The bacterial helicase loader DnaC presents a broad, largely hydrophobic site with two different chemical demands. Its strands offer backbone groups for hydrogen bonding, while the surrounding helices offer aromatic and aliphatic side chains interspersed with charges. A binder has to keep a strand in register while fitting this uneven surface. Nothing here was measured: all structures and binding outcomes are predictions.

Target sequence: MMMELQHQRLMALAGQLQLESLISAAPALSQQAVDQEWSYMDFLEHLLHEEKLARHQRKQAMYTRMAAFPAVKTFEEYDFTFATGAPQKQLQSLRSLSFIERNENIVLLGPSGVGKTHLAIAMGYEAVRAGIKVRFTTAADLLLQLSTAQRQGRYKTTFQRGVMAPPRLLIIDEIGYLPFGQWDQTFAGDAALTSAMLDRILHHSHVVQIKGESYRLRQKQKAGVIAEANPE

Starting binder sequence: MSRREKRIILFVIVEMIFVFSRVQPVFGDPDDLKIIMVFNEPSEESLRKFFRKHRKVFRKIVKVMKEKGLNKEVAELIEDFLDEVEKE

Predicted starting complex, target first:
Amino acid sequence: MMMELQHQRLMALAGQLQLESLISAAPALSQQAVDQEWSYMDFLEHLLHEEKLARHQRKQAMYTRMAAFPAVKTFEEYDFTFATGAPQKQLQSLRSLSFIERNENIVLLGPSGVGKTHLAIAMGYEAVRAGIKVRFTTAADLLLQLSTAQRQGRYKTTFQRGVMAPPRLLIIDEIGYLPFGQWDQTFAGDAALTSAMLDRILHHSHVVQIKGESYRLRQKQKAGVIAEANPE
Amino acid sequence: MSRREKRIILFVIVEMIFVFSRVQPVFGDPDDLKIIMVFNEPSEESLRKFFRKHRKVFRKIVKVMKEKGLNKEVAELIEDFLDEVEKE
């Protein structure tokens, strides 16, 4: 009776203060506090930590949905034994997201089937876990969205209102499948602007080359038909 | 720098220009946006055909880069490849 009325009052206060996770955890943490002989301040700290953790998890879940990953992929799932071309130090730096603080773009380059998309998604997921807004798209989808928005006169509004308004991290996958026939339209503008953009891109981009071998190439190397796949 | 490495750099340059030219008008000049670009390795033949087809545009870009003193090494790389492709 007494605890039920107190619990109802606590739930009401927690609702007004948006601390629902804190008060939902309070019965279990109260029992743990008795069992482990916590001070009142220890108990308060544990309660606040529970609310902080729950808020972080809800934000992470929301940003994951907004990122539109085709599948959630983590660094823990990445098969480093398959991707032999990327130094472990470089991979650890990418996992830390230090490129974001250094104001750098990342270029992941390598043959098909070596886990480039997995690595890009893993980096994006790490960013989401760090509270960074992320958007994943293919180059084809991006071009389609931009073309559609431009035709409808909604170019800025479409990008700014989506999950990317304003995104901190944009992942563009499957670059290199675009038809080169649109290049003249890309260059139709200002060569000086293009040159300045290229200069900025090159000074603020970090290239990560992944040199894993395809199944087909590996079979040919085992047969001794092809020299070692070592680029010149 | 190896021949393969030069081809890869040229391909990355072409695709980055293409991507950023499409993205930048939407964002203006956003300092906070970072981009992860996932590239498949290029076909050398399609890269050669592309540079041959658009050689005038690339020459103009190289000219502007040299006039403004921007990325001299990259400007020379583009110019050398254009010279190579035009001999074919």

This 88-residue minibinder ran its strand between the target strands carrying I106 and I172, with its helices against the neighbouring surface. Each design was built on, and compared with, the best so far, called the working design. Edited residues belong to the binder, and their contact partners to the target.

## Design 1: F39→M

F39, on the binder's strand, touched target V107, L109 and I175 and made a backbone hydrogen bond with L108. With methionine there, the binder was predicted to bind better and became the working design. M39 gave up L109 but added a backbone bond with G110. A slimmer, flexible side chain probably let the strand pair further along the target.

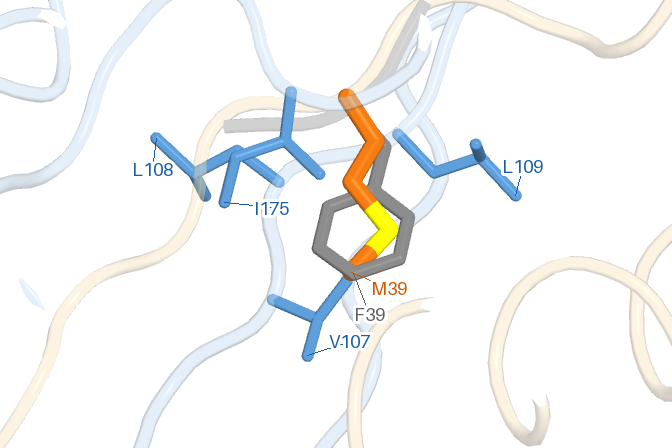
F39→M beside target V107, L108, L109 and I175, with the old side chain gray, the new one orange and target residues blue. The close-ups each come from a single predicted structure, whose polar contacts are dashed; the discussion ignores those that don't recur across predictions.

## Design 2: F18→L, V64→S

F18, in the first helix, lay against target L143 and W183; V64, in the second, met A191 and S195. The prediction was essentially unchanged, and the working design stayed. L18 touched L178 instead, while S64 kept A191 and hydrogen-bonded to S195. Either both edits were tolerated or their effects cancelled.

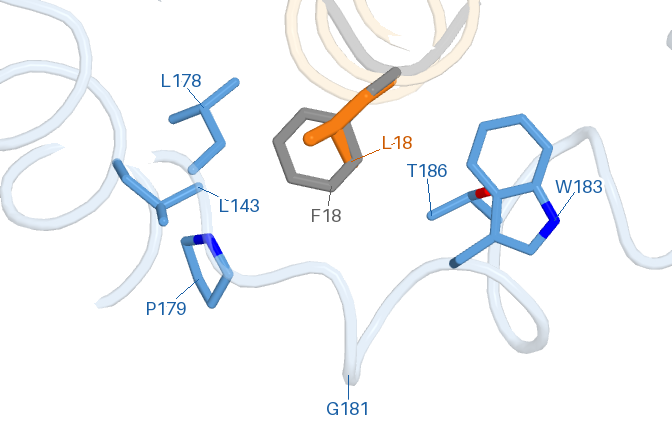
F18→L with target L143, L178 and W183.

## Design 3: S21→F, V38→E

S21, in the first helix, only grazed target T186 and M197. Strand residue V38 rested against K116 and D173. This design came out behind in the prediction. F21 reached T186, F187, L193 and T194. E38 formed a salt bridge with K116 but sat near the like-charged D173, and repulsion may have outweighed the gains.

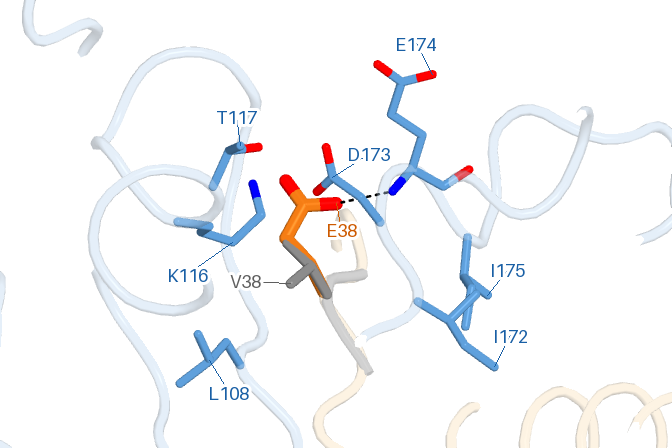
V38→E with target K116, D173 and E174.

## Design 4: N40→W, I61→T, M65→W

N40, just past the strand, hydrogen-bonded to target K116 and Y177. In the second helix, I61 touched A191 and T194, and M65 skimmed S195 and L198. The result was expected to be a much weaker binder. W40 met S112 without those hydrogen bonds, T61 touched F187, and W65 reached T194 and L198. Losing the asparagine's polar anchoring plausibly hurt, though no edit was isolated.

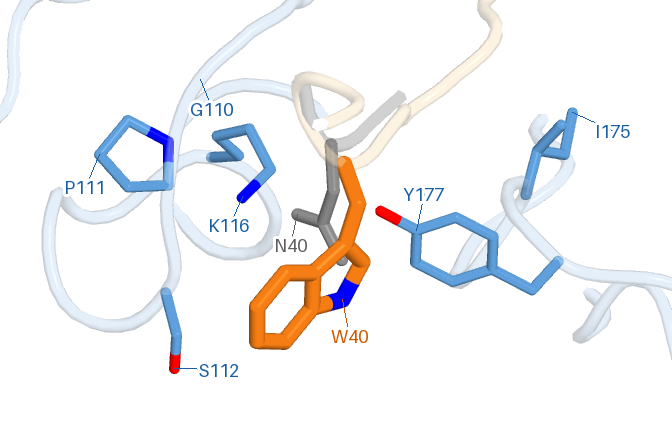
N40→W with target S112, K116 and Y177.

## Design 5: M16→A, F18→R, M65→T

M16, in the first helix, contacted target I201 and S205; F18 met L143 and W183; M65 lay loosely by S195 and L198. Together the edits were predicted to bind worse. A16 kept only I201, R18 kept only W183, and T65 hydrogen-bonded to S195. Thinner hydrophobic coverage and a charge in greasy surroundings are both possible causes.

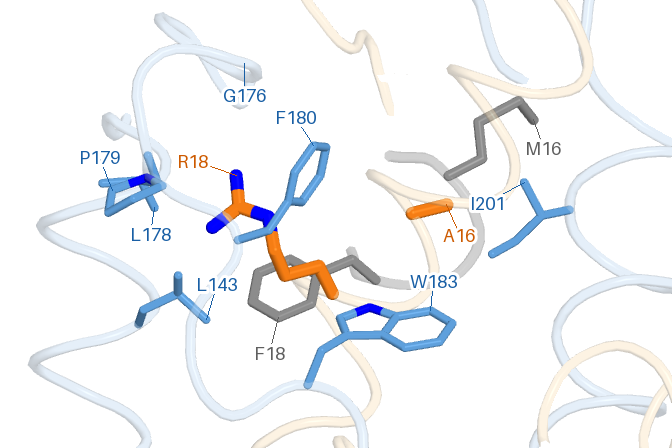
F18→R and M16→A with target L143, W183 and I201.

## Design 6: S21→L, M39→F, F50→R

S21 was in slight contact with target T186 and M197, M39 bonded to the backbone of L108 and G110, and second-helix F50 lay against F180 and W183. The prediction put this design behind. L21 engaged T186, F187 and M197, while R50 traded W183 for a hydrogen bond to the G176 backbone. F39 lacked the G110 bond, as it had originally, so that reversal likely contributed.

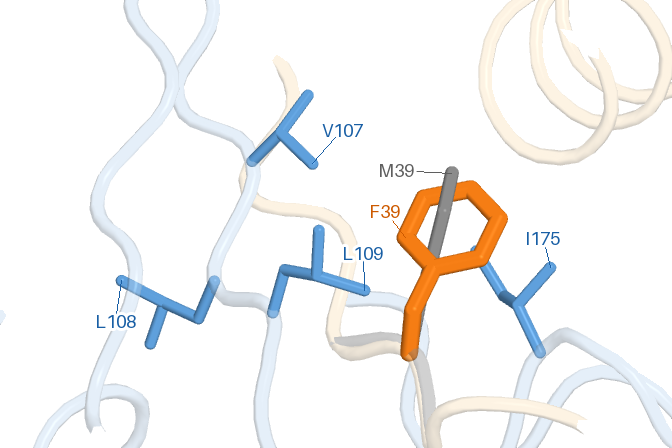
M39→F with target V107, L108, L109 and I175.

## Design 7: V14→M, I36→L

V14, in the first helix, touched target W183. Strand residue I36 nestled among F99, L108, M123, L169 and I171. The pair was expected to make a weaker binder. M14 only brushed W183, and L36 exchanged F99 and L169 for I106 and A120. Its backbone bonds survived, but beta-branched isoleucine may suit this strand and pocket better.

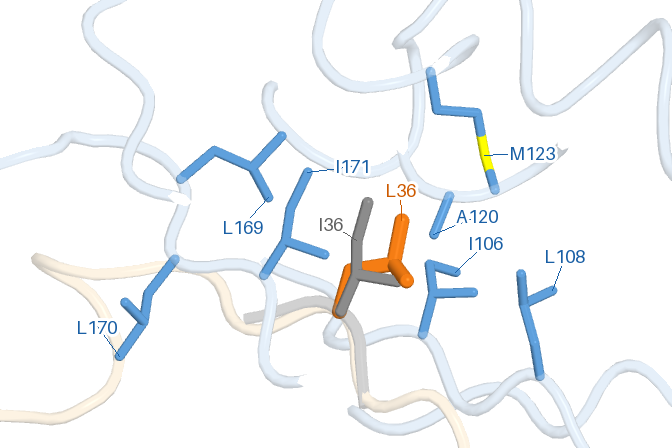
I36→L with target I106, L108, A120, M123 and L169.

## Design 8: I17→D, M39→Y

I17, in the first helix, sat among target W183, F187, T194 and L198, while M39 touched V107 and I175. This design was predicted to bind far worse. D17 retained only T194. Y39 swapped V107 for L109 but kept the G110 backbone bond, so the likelier cause was a carboxylate in a hydrophobic patch, where shedding water is costly.

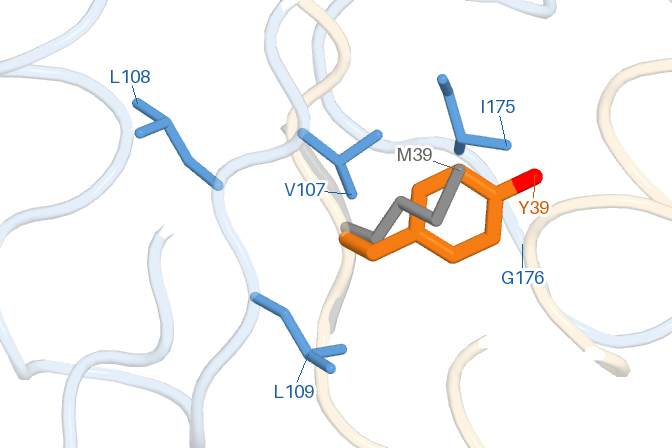
M39→Y with target V107, L109 and I175.

## Design 9: S21→Q, P25→E, V57→Y

In the first helix, S21 hardly reached target T186 and M197, and P25 had no steady partner. V57, in the second, touched F187. The combination came out ahead in the prediction and became the working design. Q21 met M197, E25 met Y155, and Y57 lay over A188 and G189 while hydrogen-bonding to T194. The wider coverage probably helped, as might removing a helical proline, but the credit cannot be divided.

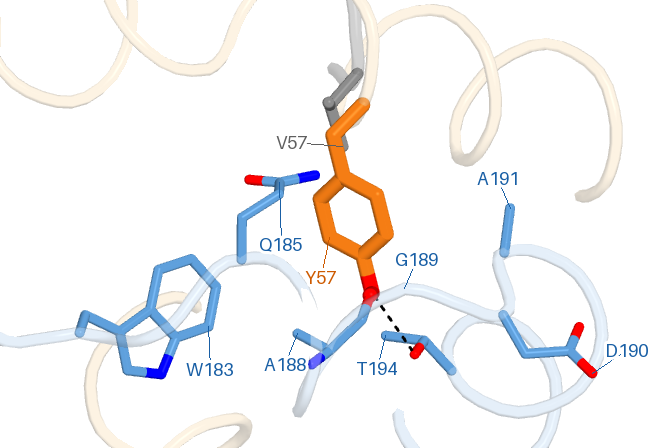
V57→Y with target A188, G189 and T194.

## Design 10: F18→Y, F27→M, E41→H

F18 touched target L143 and W183, and first-helix F27 spanned M164 to P167 and L170. Loop residue E41 lay along L109 and G110, with a backbone bond to the latter. The edited binder was expected to be weaker. Y18 lost L143, M27 found no steady partner, and H41 gained P111 but lost the backbone bond. Vacating the broad patch under F27 seems a likely cost.

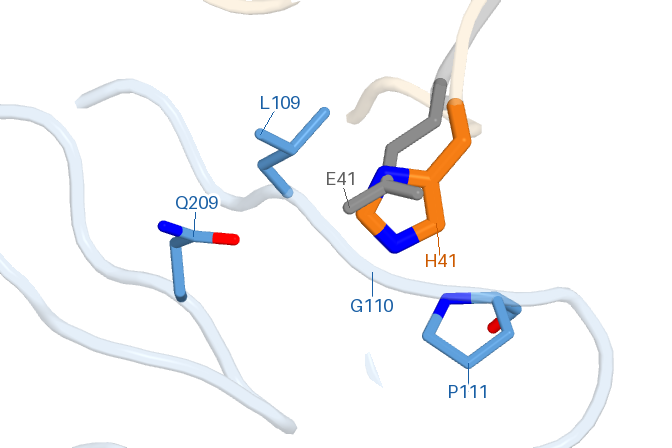
E41→H with target L109, G110 and P111.

## Design 11: F18→G, R22→A

F18 met target L143 and W183, and R22, a helical turn away, touched L143 and L146. The trimmed design was expected to be a stronger binder and became the working design. G18 made only faint contact with W183 and T186, and A22 met L142. Nearby, binder V14 gained F187 and binder E15 hydrogen-bonded to W183. Removing bulk may have let the helix settle more favorably, although neither edit was tested alone.

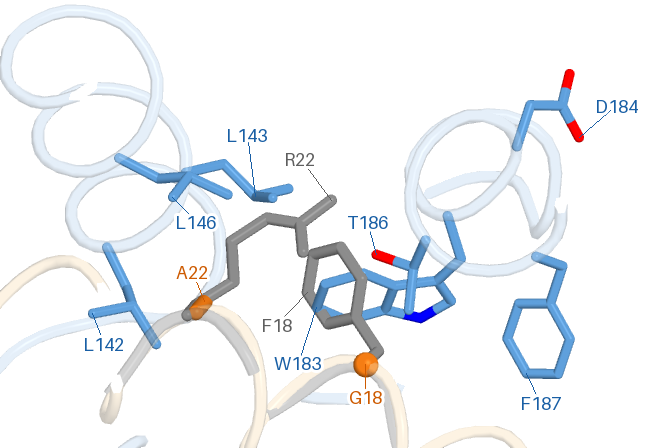
R22→A and F18→G with target L142, L143, L146 and W183.

## Design 12: F50→V, M65→V, V74→D

F50 now contacted target F180 and F187, M65 touched L198, and V74, in the third helix, touched L202. These edits fell behind in the prediction. V50 lost F187, V65 kept L198, and D74 had no lasting contact. A smaller side chain and a charged one probably left hydrophobic surface poorly covered.

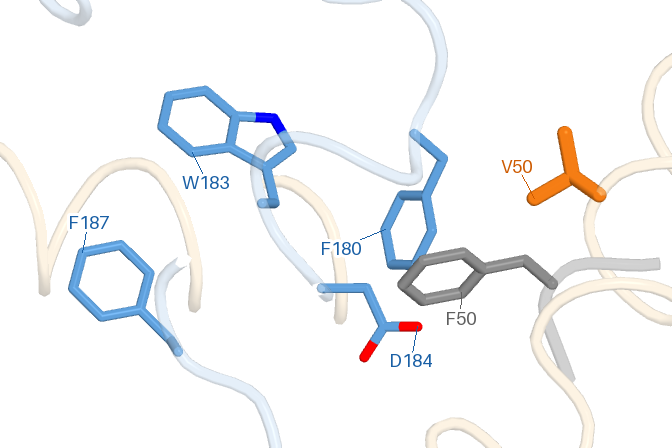
F50→V with target F180 and F187.

## Design 13: L33→V, M65→I

L33, in the loop before the strand, lay along target P167, R168 and L169, and M65 rested on L198. This version was predicted to bind worse. Both replacements merely grazed their surroundings, and binder N71 lost its hydrogen bond to target D199. Though still hydrophobic, the shorter branched side chains apparently lacked the reach.

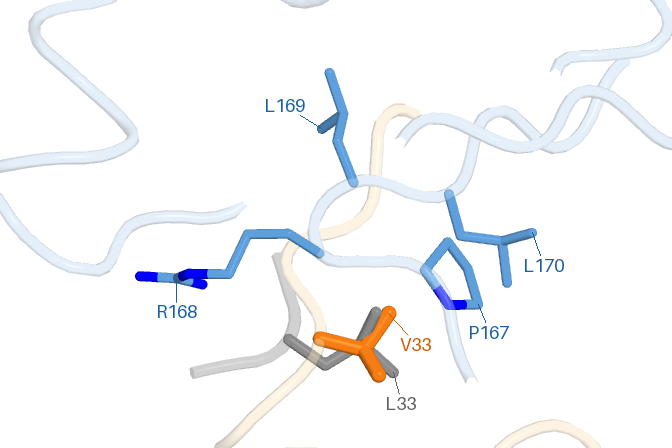
L33→V with target P167, R168 and L169.

## Design 14: V14→S, L70→H

V14 touched target F180 and F187, and loop residue L70 touched D199. The prediction came out about level, so the working design was kept. S14 retained F180, H70 only skimmed D199, and binder Q21 gained a hydrogen bond to the T186 backbone. That bond may have offset modest losses in packing.

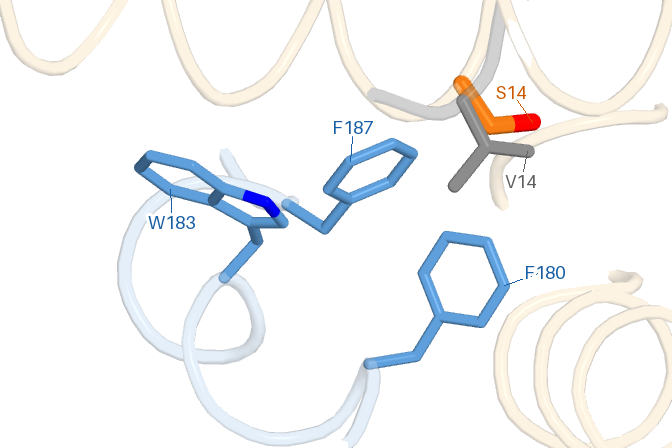
V14→S with target F180 and F187.

## Design 15: V14→F, V38→M, L47→Q

V14 lay against target F180 and F187, V38 against K116 and D173, and second-helix L47 against F180. The outcome was expected to be a weaker binder. F14 shifted to W183, whose hydrogen bond with binder E15 disappeared, and Q47 lost F180. M38 added L108, T117 and A120 but, like E38 earlier, lost the backbone bond with E174. The larger side chains may have disturbed the fit.

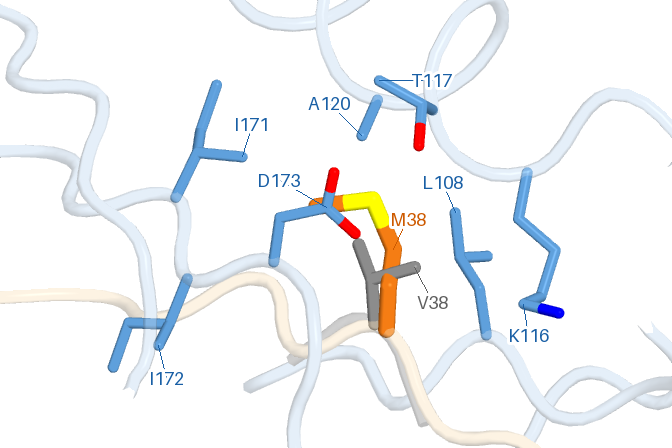
V38→M with target L108, K116, T117, A120 and D173.

## What the predictions favor

Design 11 was the best overall, carrying F18→G, S21→Q, R22→A, P25→E, F39→M and V57→Y. It was predicted to bind far better than the start, with a confidently modelled interface.

Final binder sequence: MSRREKRIILFVIVEMIGVFQAVQEVFGDPDDLKIIMVMNEPSEESLRKFFRKHRKYFRKIVKVMKEKGLNKEVAELIEDFLDEVEKE

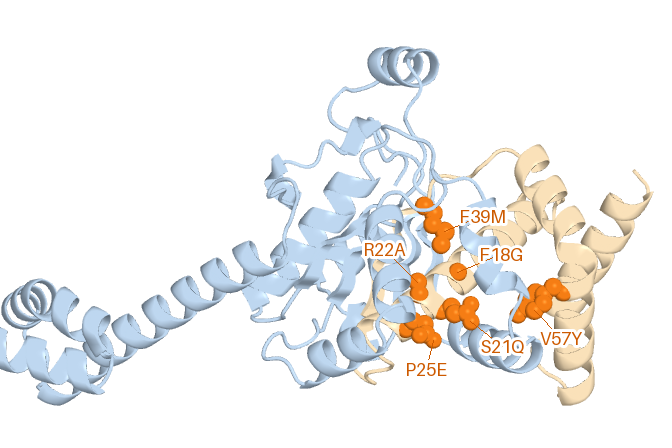
The final complex, with the target pale blue, the binder pale orange and side chains that differ from the start as orange spheres.

The predictions favor a binder strand, residues 34 to 39, paired with target backbone on both sides. The preferred strand had isoleucine at 36, compact valine at 38 and methionine at 39, followed by N40 hydrogen-bonding to target S112, K116 and Y177. Only the preference for methionine over phenylalanine at 39 was isolated; the rest is inferred from combined edits.

Around the strand, the models favor hydrophobic side chains with enough reach: binder I17 and F50 at target F187, F27 and L33 at P167, M65 at L198 and V74 at L202. They also favor small residues at binder positions 14, 18 and 22, glutamine at 21, and tyrosine at 57 bonding to target T194.

The predictions argue against acids at binder positions 17, 38 and 74, large hydrophobic residues at 14 and 21, and giving up the polar contacts at 40. On this target, extra side-chain contact often failed to improve predicted binding, particularly when existing hydrogen bonds were lost.